# Nanobody swaps against a DUF4178 domain-containing protein

The nanobody covered a surface made of several β-strands, their adjoining loops and a short stretch of helix on a DUF4178 domain-containing protein from Thermodesulfobacteriota. Every structure and binding effect described here was computed, and none was measured.

Target sequence: MNSGAAPQSRRVQMGFFDIFKGGDKKTDQGPDVTGGLTLAKLQPGWMVDYDLKTWEVKAHHTYDWSEGDLTHEWQLVSGDAIIYLELEHDDVDDWSLNSLIDFSRLGQGVKTAIQQTGDPPKTIVLDGVTYYMEEMAGGSFLKNTQGPGQNLLRWSYEDDDGEKYLTIEQWGEDEFQAYLGFFVEEYQFTDILPAA

Starting nanobody: QVQLVESGGGLVQAGGSLTLSCVASGRTYSVVATGWFRQAPGKEREFVAAIQSISGITNYADSVKGRFTISRDDAKNTVYLQMNSLKPEETAVYYCAAQTGPGDIRSSEGYKYWGQGTQVTVSS

The predicted pose of the binder on its target:
């Protein structure tokens, strides 16, 4: 049973922005030094400052949800810390930082619900926070932004304020991942340094 | 965009068996569930069976449980409906449908893309 996951409540436009429009056609130009170093241009090997740490970009992946709906993901590493920066294009750019969590922290029965009914619960309580399902999609994960893709299902949850996110992904009948995340603003990332 | 093409319909005697196929093309990765519906002359389209893309969870209308089996072959982007012990009242056009977002898996309103249908006729 596929439930009617709640629509994205804060989105005004259901169309898609492609922040990389025209960016996939390389024209042998160097970075645009007058305005060229934006967060969306991060590539493996680059560095960026966030939260008083310097992060190395280890990977850049995309999720294709069809109809031009792409989510970009950068794996950022600082020492032992690993976080996933995501960009979802909608009527505006939505940035989030996400961390992998042990799926068992979601509580007993979430995996079983998916395996038995096809959907996780509409609400999930984790660490005293209630998360409400907002979106569900099938998509294709493109490692290094290249094919062939790997199929997945993603359920996206938000707390009451829309500030904290919980993401559940199913990659196979018994293959699940979960992430906790939160909204971030692009200006919080500074000192972008292209690879040496 | 997802395109669906059904095949395998035809004439069969009551008590017989028939296998329908639904081949999907286009952006098949966006399909979260594939369903079969049927419509007899003068009747509303009704749910028959569905299978979810990743989980493989199946759903059946009560009238077909134990006789029909839905399955999939991901390598061929094909969903099958094996129909056994067919009854004359199951004569209908059978439609394959794809769900690409939230919606009730048992309701035709939950499916965005549809095939053109294949005729199944069960003779008494």
């Amino acid at each position: 049973m596929n439930s009617g996951a709640a629509p994205q409540s804060r989105r005004v436009q259901m169309g898609f922005f492609d922040i990389f429009k025209g960016g996939d056609k390389k024209t042998d130009q160097g970075p645009d030094v007058t305005g060229g170093l934006t967060l969306a241009k991060l590539q493996p090997g680059w560095m960026v400052d966030y939260d008083l740490k310097t992060w190395e970009v280890k990977a850049h992946h995309t999720y294709d949800w069809s109809e031009g709906d792409l989510t970009h993901e950068w794996q950022l590493v600082s020492g032992d810390a690993i976080i996933y920066l995501e960009l979802e294009h909608d009527d505006v750019d939505d940035w989030s930082l996400n961390s992998l969590i042990d799926f068992s922290r979601l509580g007993q029965g979430v995996k079983t619900a998916i395996q038995q009914t096809g959907d996780p619960p509409k609400t999930i309580v984790l660490d005293g926070v209630t998360y409400y399902m907002e979106e569900m999609a099938g998509g294709s994960f493109l490692k290094n932004t290249q094919g062939p893709g790997q199929n997945l299902l993603r359920w996206s949850y938000e707390d009451d304020d829309g500030e904290k996110y919980l993401t559940i992904e199913q990659w196979g009948e018994d293959e699940f991942q979960a992430y906790l995340g939160f909204f971030v603003e692009e200006y919080q990332f500074t000192d972008i340094l292209p690879a040496a | 965009q997802v395109q669906l093409v059904e095949s395998g319909g035809g004439l069969v005697q009551a008590g017989g068996s028939l296998t329908l196929s639904c081949v999907a093309s286009g952006r098949t990765y966006s399909v979260v569930a594939t369903g079969w519906f049927r419509q007899a002359p003068g009747k509303e389209r009704e749910f028959v069976a569905a299978i979810q893309s990743i989980s493989g969870i199946t759903n059946y209308a009560d009238s077909v449980k134990g006789r029909f089996t839905i399955s999939r072959d991901d390598a061929k982007n094909t969903v099958y409906l094996q129909m056994n012990s067919l009854k004359p009242e199951e004569t209908a056009v059978y439609y394959c449908a794809a769900q690409t977002g939230p919606g009730d898996i048992r309701s035709s309103e939950g499916y965005k893309y549809w095939g053109q249908g294949t005729q199944v006729t069960v003779s008494s």

Residues are numbered sequentially along each chain, without an antibody numbering scheme. At the start, the binder's CDR1 lay across target strand residues D64, S66, M136, G139, S140 and L153. CDR2 reached from the helix at Q115–T117 to the strands at N151–L153 and Q170–G172, while Y113 in CDR3 hydrogen-bonded to target E67.

## P102→Q

Binder P102, in CDR3, only grazed target N2 and M136. Compared with the starting design, the predicted outcome of P102→Q was a gain in binding. Glutamine packed against M136, probably helped by its longer, more flexible side chain. The swap was carried forward.

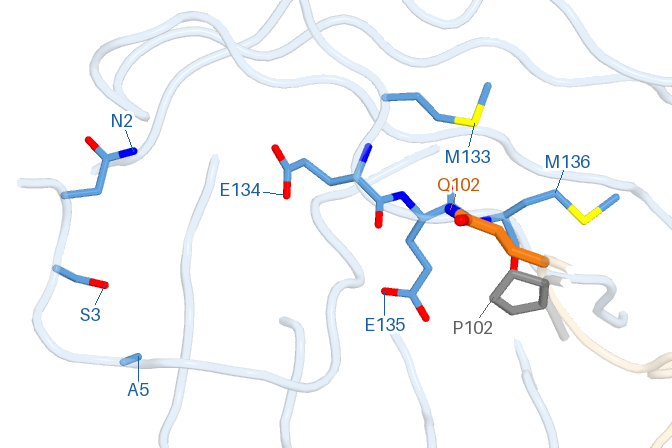
P102→Q is shown near target N2 and M133–M136, with the old side chain gray, the new one orange and target residues blue. Throughout, dashed lines are the polar contacts of just the one model drawn; the discussion ignores those that don't recur across predictions.

## G101→H

The neighboring binder residue, G101, had marginal contact with target M136. With G101→H, the modelled complex seemed far more loosely bound, and the swap was dropped. No reliable binding pose emerged. The loop may need glycine's small size or backbone freedom here.

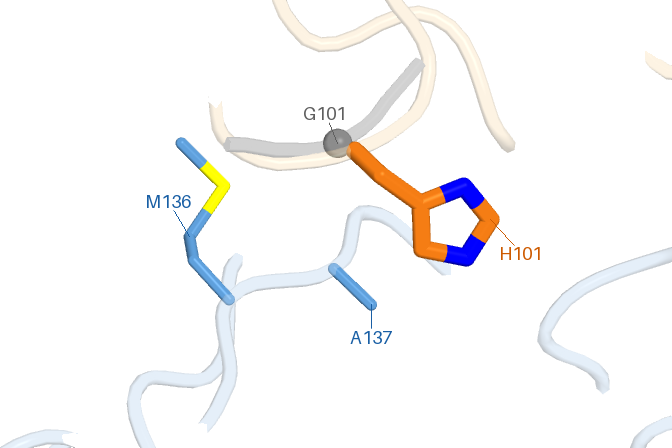
G101→H is shown with target M136 and A137.

## S55→T

S55 in the binder's CDR2 brushed target Q170 and E173. Relative to the best design so far, S55→T was predicted to make a much poorer binder, and serine stayed. The mutant could not be placed on the target with confidence, suggesting that even an added methyl group was hard to accommodate.

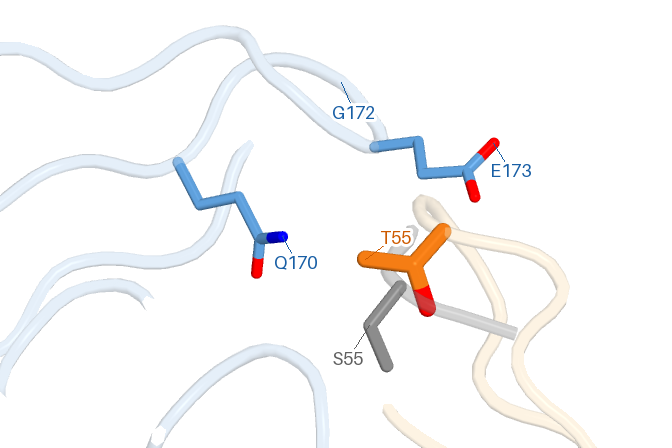
S55→T is shown with target Q170, G172 and E173.

## V32→N

Binder V32, in CDR1, packed against target M136 and L153. After V32→N, the expected affinity fell far below that of the best design so far, so valine was retained. The binding geometry became uncertain. A polar amide probably suited this hydrophobic patch poorly, since burying it costs hydrogen bonds to water.

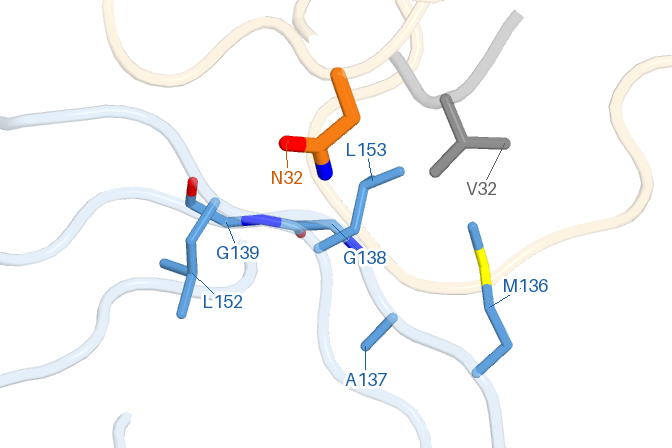
V32→N is shown with target M136–G139, L152 and L153.

## Q52→N

Binder Q52, in CDR2, hydrogen-bonded to the backbone of target T117 and rested on G118. The Q52→N mutant gave a large loss in predicted affinity and was set aside. It had no dependable pose. Asparagine keeps the amide but is one methylene shorter, perhaps too short to reach the target backbone.

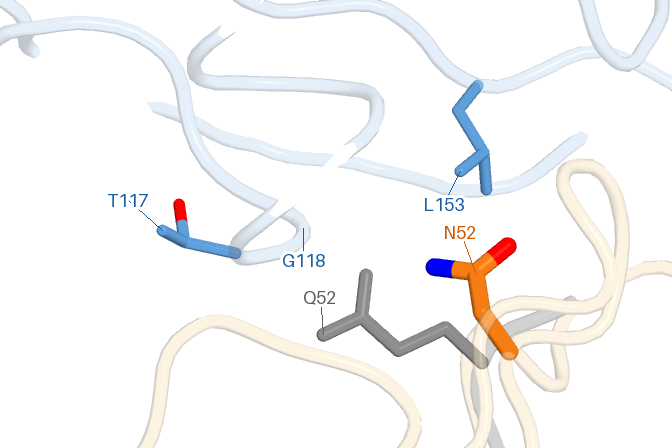
Q52→N is shown with target T117, G118 and L153.

## I57→V

I57 in the binder's CDR2 lay against Q115 and Q116 of the target helix. Against the best design so far, the computed result of I57→V was a gain in binding. Valine packed on Q116, T117 and G118, while binder I54 lost contact with target N151. The smaller side chain may have let CDR2 settle closer to the end of the helix. The swap was kept alongside P102→Q.

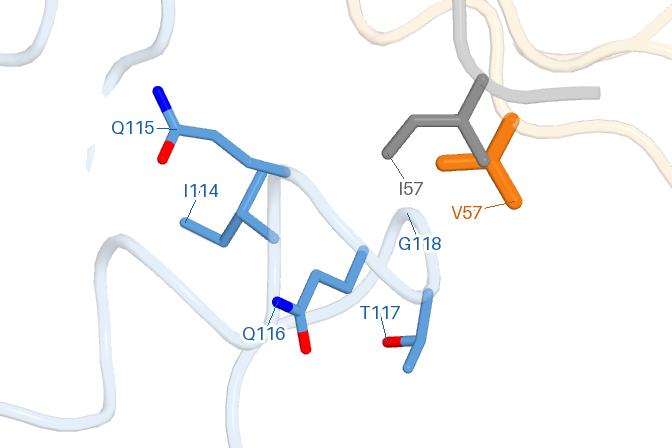
I57→V is shown with target I114–G118.

## Y29→L

Binder Y29, in CDR1, hydrogen-bonded to target D64, packed on D64, S66, G139 and S140, and made a backbone-to-backbone hydrogen bond with G139. With Y29→L, the complex was predicted to be much more loosely bound, and tyrosine stayed. The model found no convincing pose. Leucine has neither a flat ring to lie over the strands nor a polar group for D64, and either lack could have mattered.

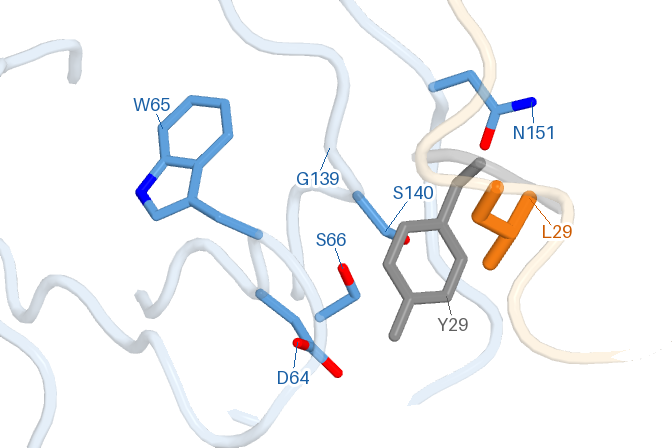
Y29→L is shown with target D64–S66, G139, S140 and N151.

## Q52→G

In the best design so far, binder Q52 packed on target G118 and now directed its hydrogen bond to that residue's backbone. Q52→G made the nanobody a far poorer predicted binder and was discarded. Glycine held no stable target contact, although binder I54 regained target N151. As with asparagine, the likely problem was insufficient reach.

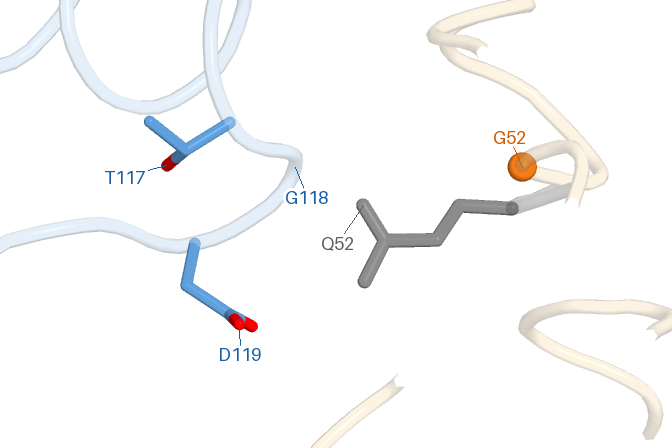
Q52→G is shown with target T117, G118 and D119.

## G101→N

Binder G101 still sat at the edge of target M136. After G101→N, the computed affinity dropped sharply, and glycine was retained. Asparagine merely grazed target A5. Together with the histidine mutant, this suggested that glycine mattered more for the shape or fit of CDR3 than for direct contact.

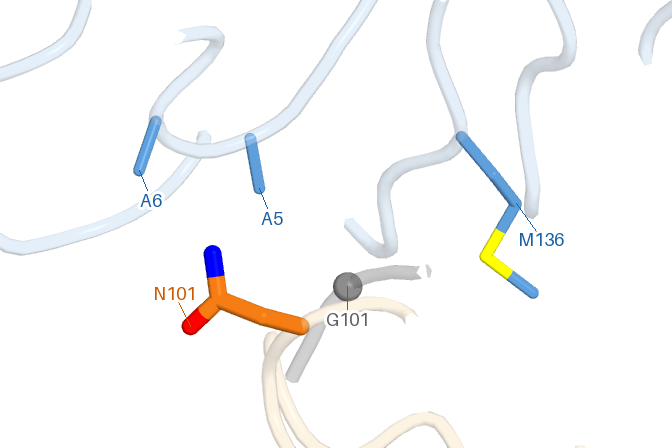
G101→N is shown with target A5, A6 and M136.

## Y29→M

Binder Y29 spanned target D64, S66, G139 and S140, with hydrogen bonds to D64 and G139. The Y29→M mutant showed a large predicted loss of affinity and was not kept. Its placement on the target was unresolved. As with leucine, hydrophobic bulk alone apparently could not replace a polar aromatic ring.

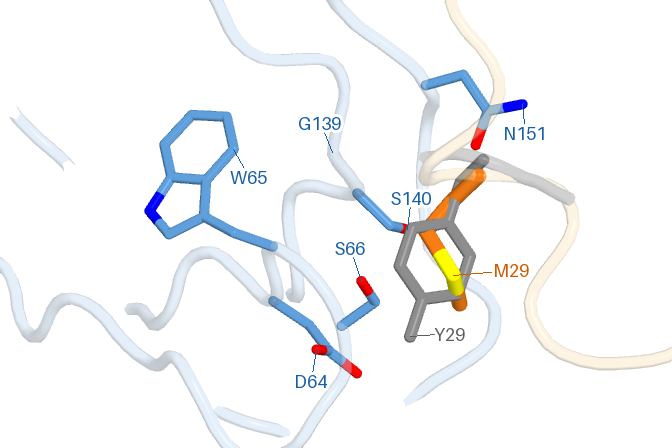
Y29→M is shown with target D64–S66, G139, S140 and N151.

## S30→G

S30 in the binder's CDR1 lightly touched target W65, S66 and G138. Compared with the best design so far, the predicted outcome of S30→G was a loss in binding, so serine stayed. Glycine still skimmed S66 and G138, and binder I54 again reached target N151. These small changes did not explain the loss, though glycine may have loosened the loop.

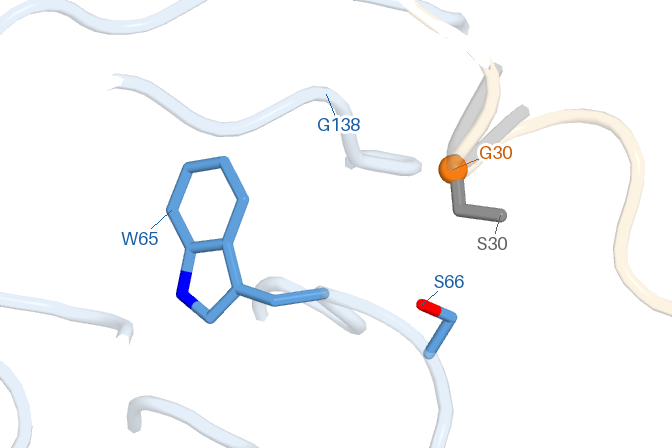
S30→G is shown with target W65, S66 and G138.

## Q52→R

Binder Q52 met the target at G118, through packing and a hydrogen bond to the backbone. With Q52→R, the modelled complex seemed more tightly bound. Arginine preserved those contacts, formed a salt bridge with target D119 and packed on M136 and L153. Binder V32 also gained target A137, while binder Q102 lost its packing on M136.

Arginine's length probably let it cover the hydrophobic patch while presenting a positive charge to the aspartate, consistent with the results for shorter residues. The swap joined P102→Q and I57→V in the best design so far.

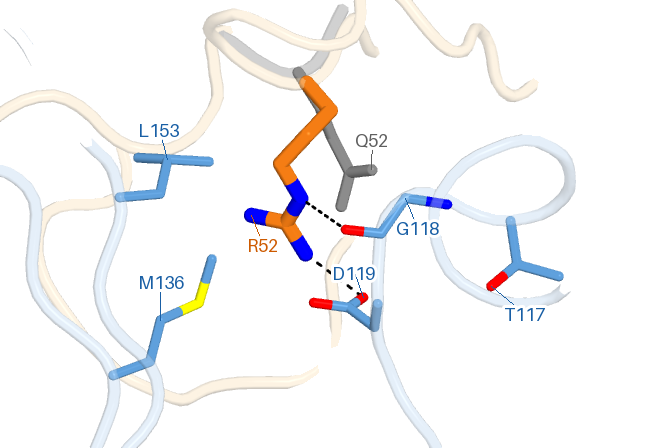
Q52→R is shown with target T117–D119, M136 and L153.

## Y29→H

Binder Y29 retained its hydrogen bonds to target D64 and G139 and its packing across the strands. Y29→H was predicted to make an equivalent binder and was not adopted. Histidine hydrogen-bonded to the D64 backbone, kept the backbone bond with G139 and packed on D64, G139 and S140.

It no longer packed on S66, but binder S30 did, and binder R27 gained a hydrogen bond to the target W65 backbone and packing on E67. The contrast with leucine and methionine suggested that this site favored a flat ring able to hydrogen-bond.

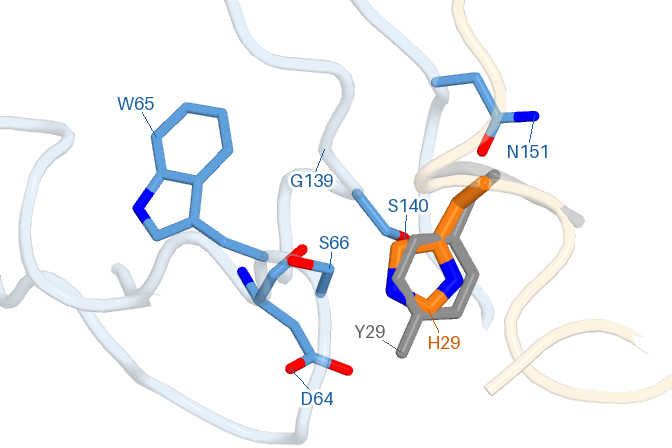
Y29→H is shown with target D64–S66, G139, S140 and N151.

## T100→F

T100 in the binder's CDR3 made only glancing contact with target M136. After T100→F, the expected affinity was about level with the best design so far, and threonine stayed. Phenylalanine packed on target E67, a charged loop residue that probably offered little reward for a hydrophobic ring.

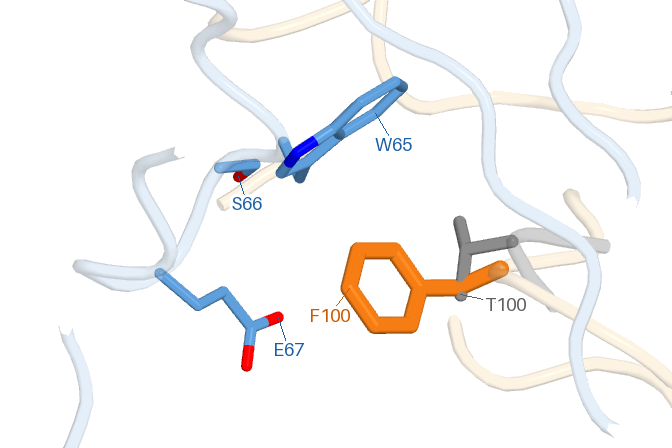
T100→F is shown with target W65, S66 and E67.

## V57→K

Binder V57 packed along target Q115–G118. The V57→K mutant lost predicted affinity and was dropped. Lysine hydrogen-bonded to the Q116 backbone and packed on Q116–G118, and binder I54 regained target N151. However, the salt bridge between binder framework residue R72 and target E173 disappeared. That loss may have outweighed the new bond, and the isoleucine comparison also pointed to a preference for a compact side chain.

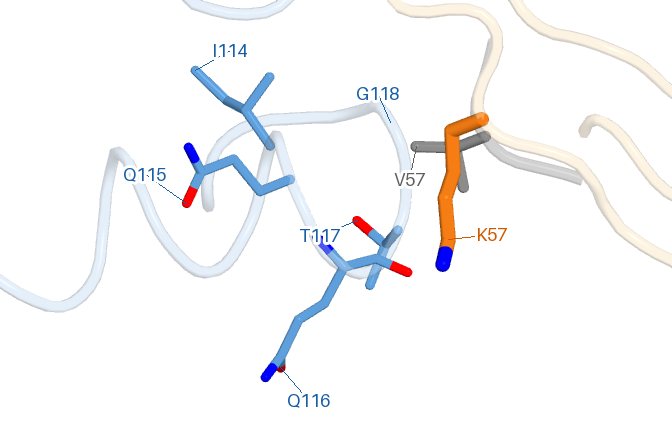
V57→K is shown with target I114–G118.

## S55→T with R52 and V57

Binder S55 now grazed target I114, G118, Q170 and E173. In this background, the computed result of S55→T was a loss in binding, less severe than before, and serine was retained. Threonine grazed the same residues, so the contacts did not account for the difference. Its branched side chain may have strained the CDR2 loop in both backgrounds.

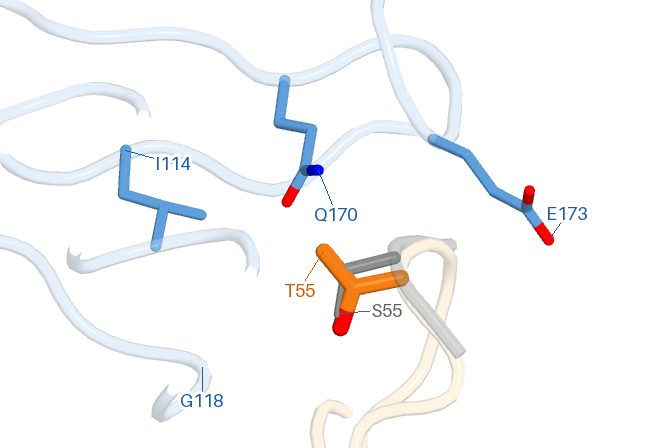
S55→T is shown with target I114, G118, Q170 and E173.

## The resulting design

The best design overall carried Q52→R + I57→V + P102→Q. It was predicted to bind far better than the starting nanobody, and its interface was modelled with confidence.

Final nanobody: QVQLVESGGGLVQAGGSLTLSCVASGRTYSVVATGWFRQAPGKEREFVAAIRSISGVTNYADSVKGRFTISRDDAKNTVYLQMNSLKPEETAVYYCAAQTGQGDIRSSEGYKYWGQGTQVTVSS

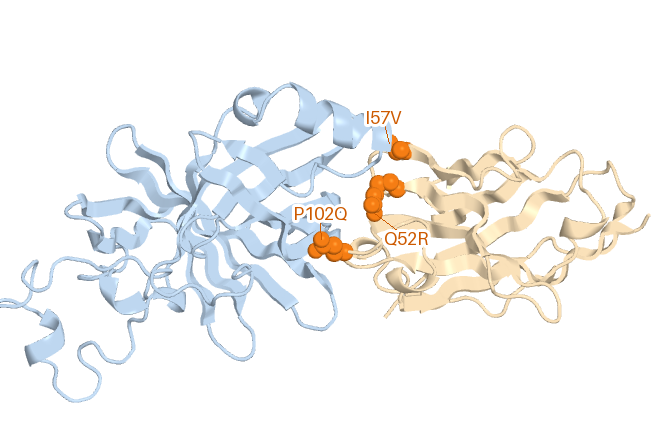
The whole final complex is shown with the target pale blue, the binder pale orange and the side chains that differ from the start as orange spheres.

## What the predictions favored

The predictions favored a polar aromatic ring, tyrosine or histidine, at binder position 29 over target D64, G139 and S140. They favored hydrophobic valine at 32 against M136, A137 and L153, long and positively charged arginine at 52 for G118 and D119, and compact valine at 57 against the helix end. Glutamine was preferred to proline at 102, although its packing on M136 did not persist.

Other binder residues supported the modelled interface but were never swapped. I54 packed on target L152, L153, Q170 and G172, and R27 on S66. R72 formed a salt bridge with target E173, while K112 and Y113 engaged E67.

The predictions argued against leucine or methionine at binder position 29, asparagine at 32, short side chains at 52 and lysine at 57. They also favored leaving binder S30, S55 and G101 alone, since every swap tried there lowered predicted binding even though these residues hardly contacted the target.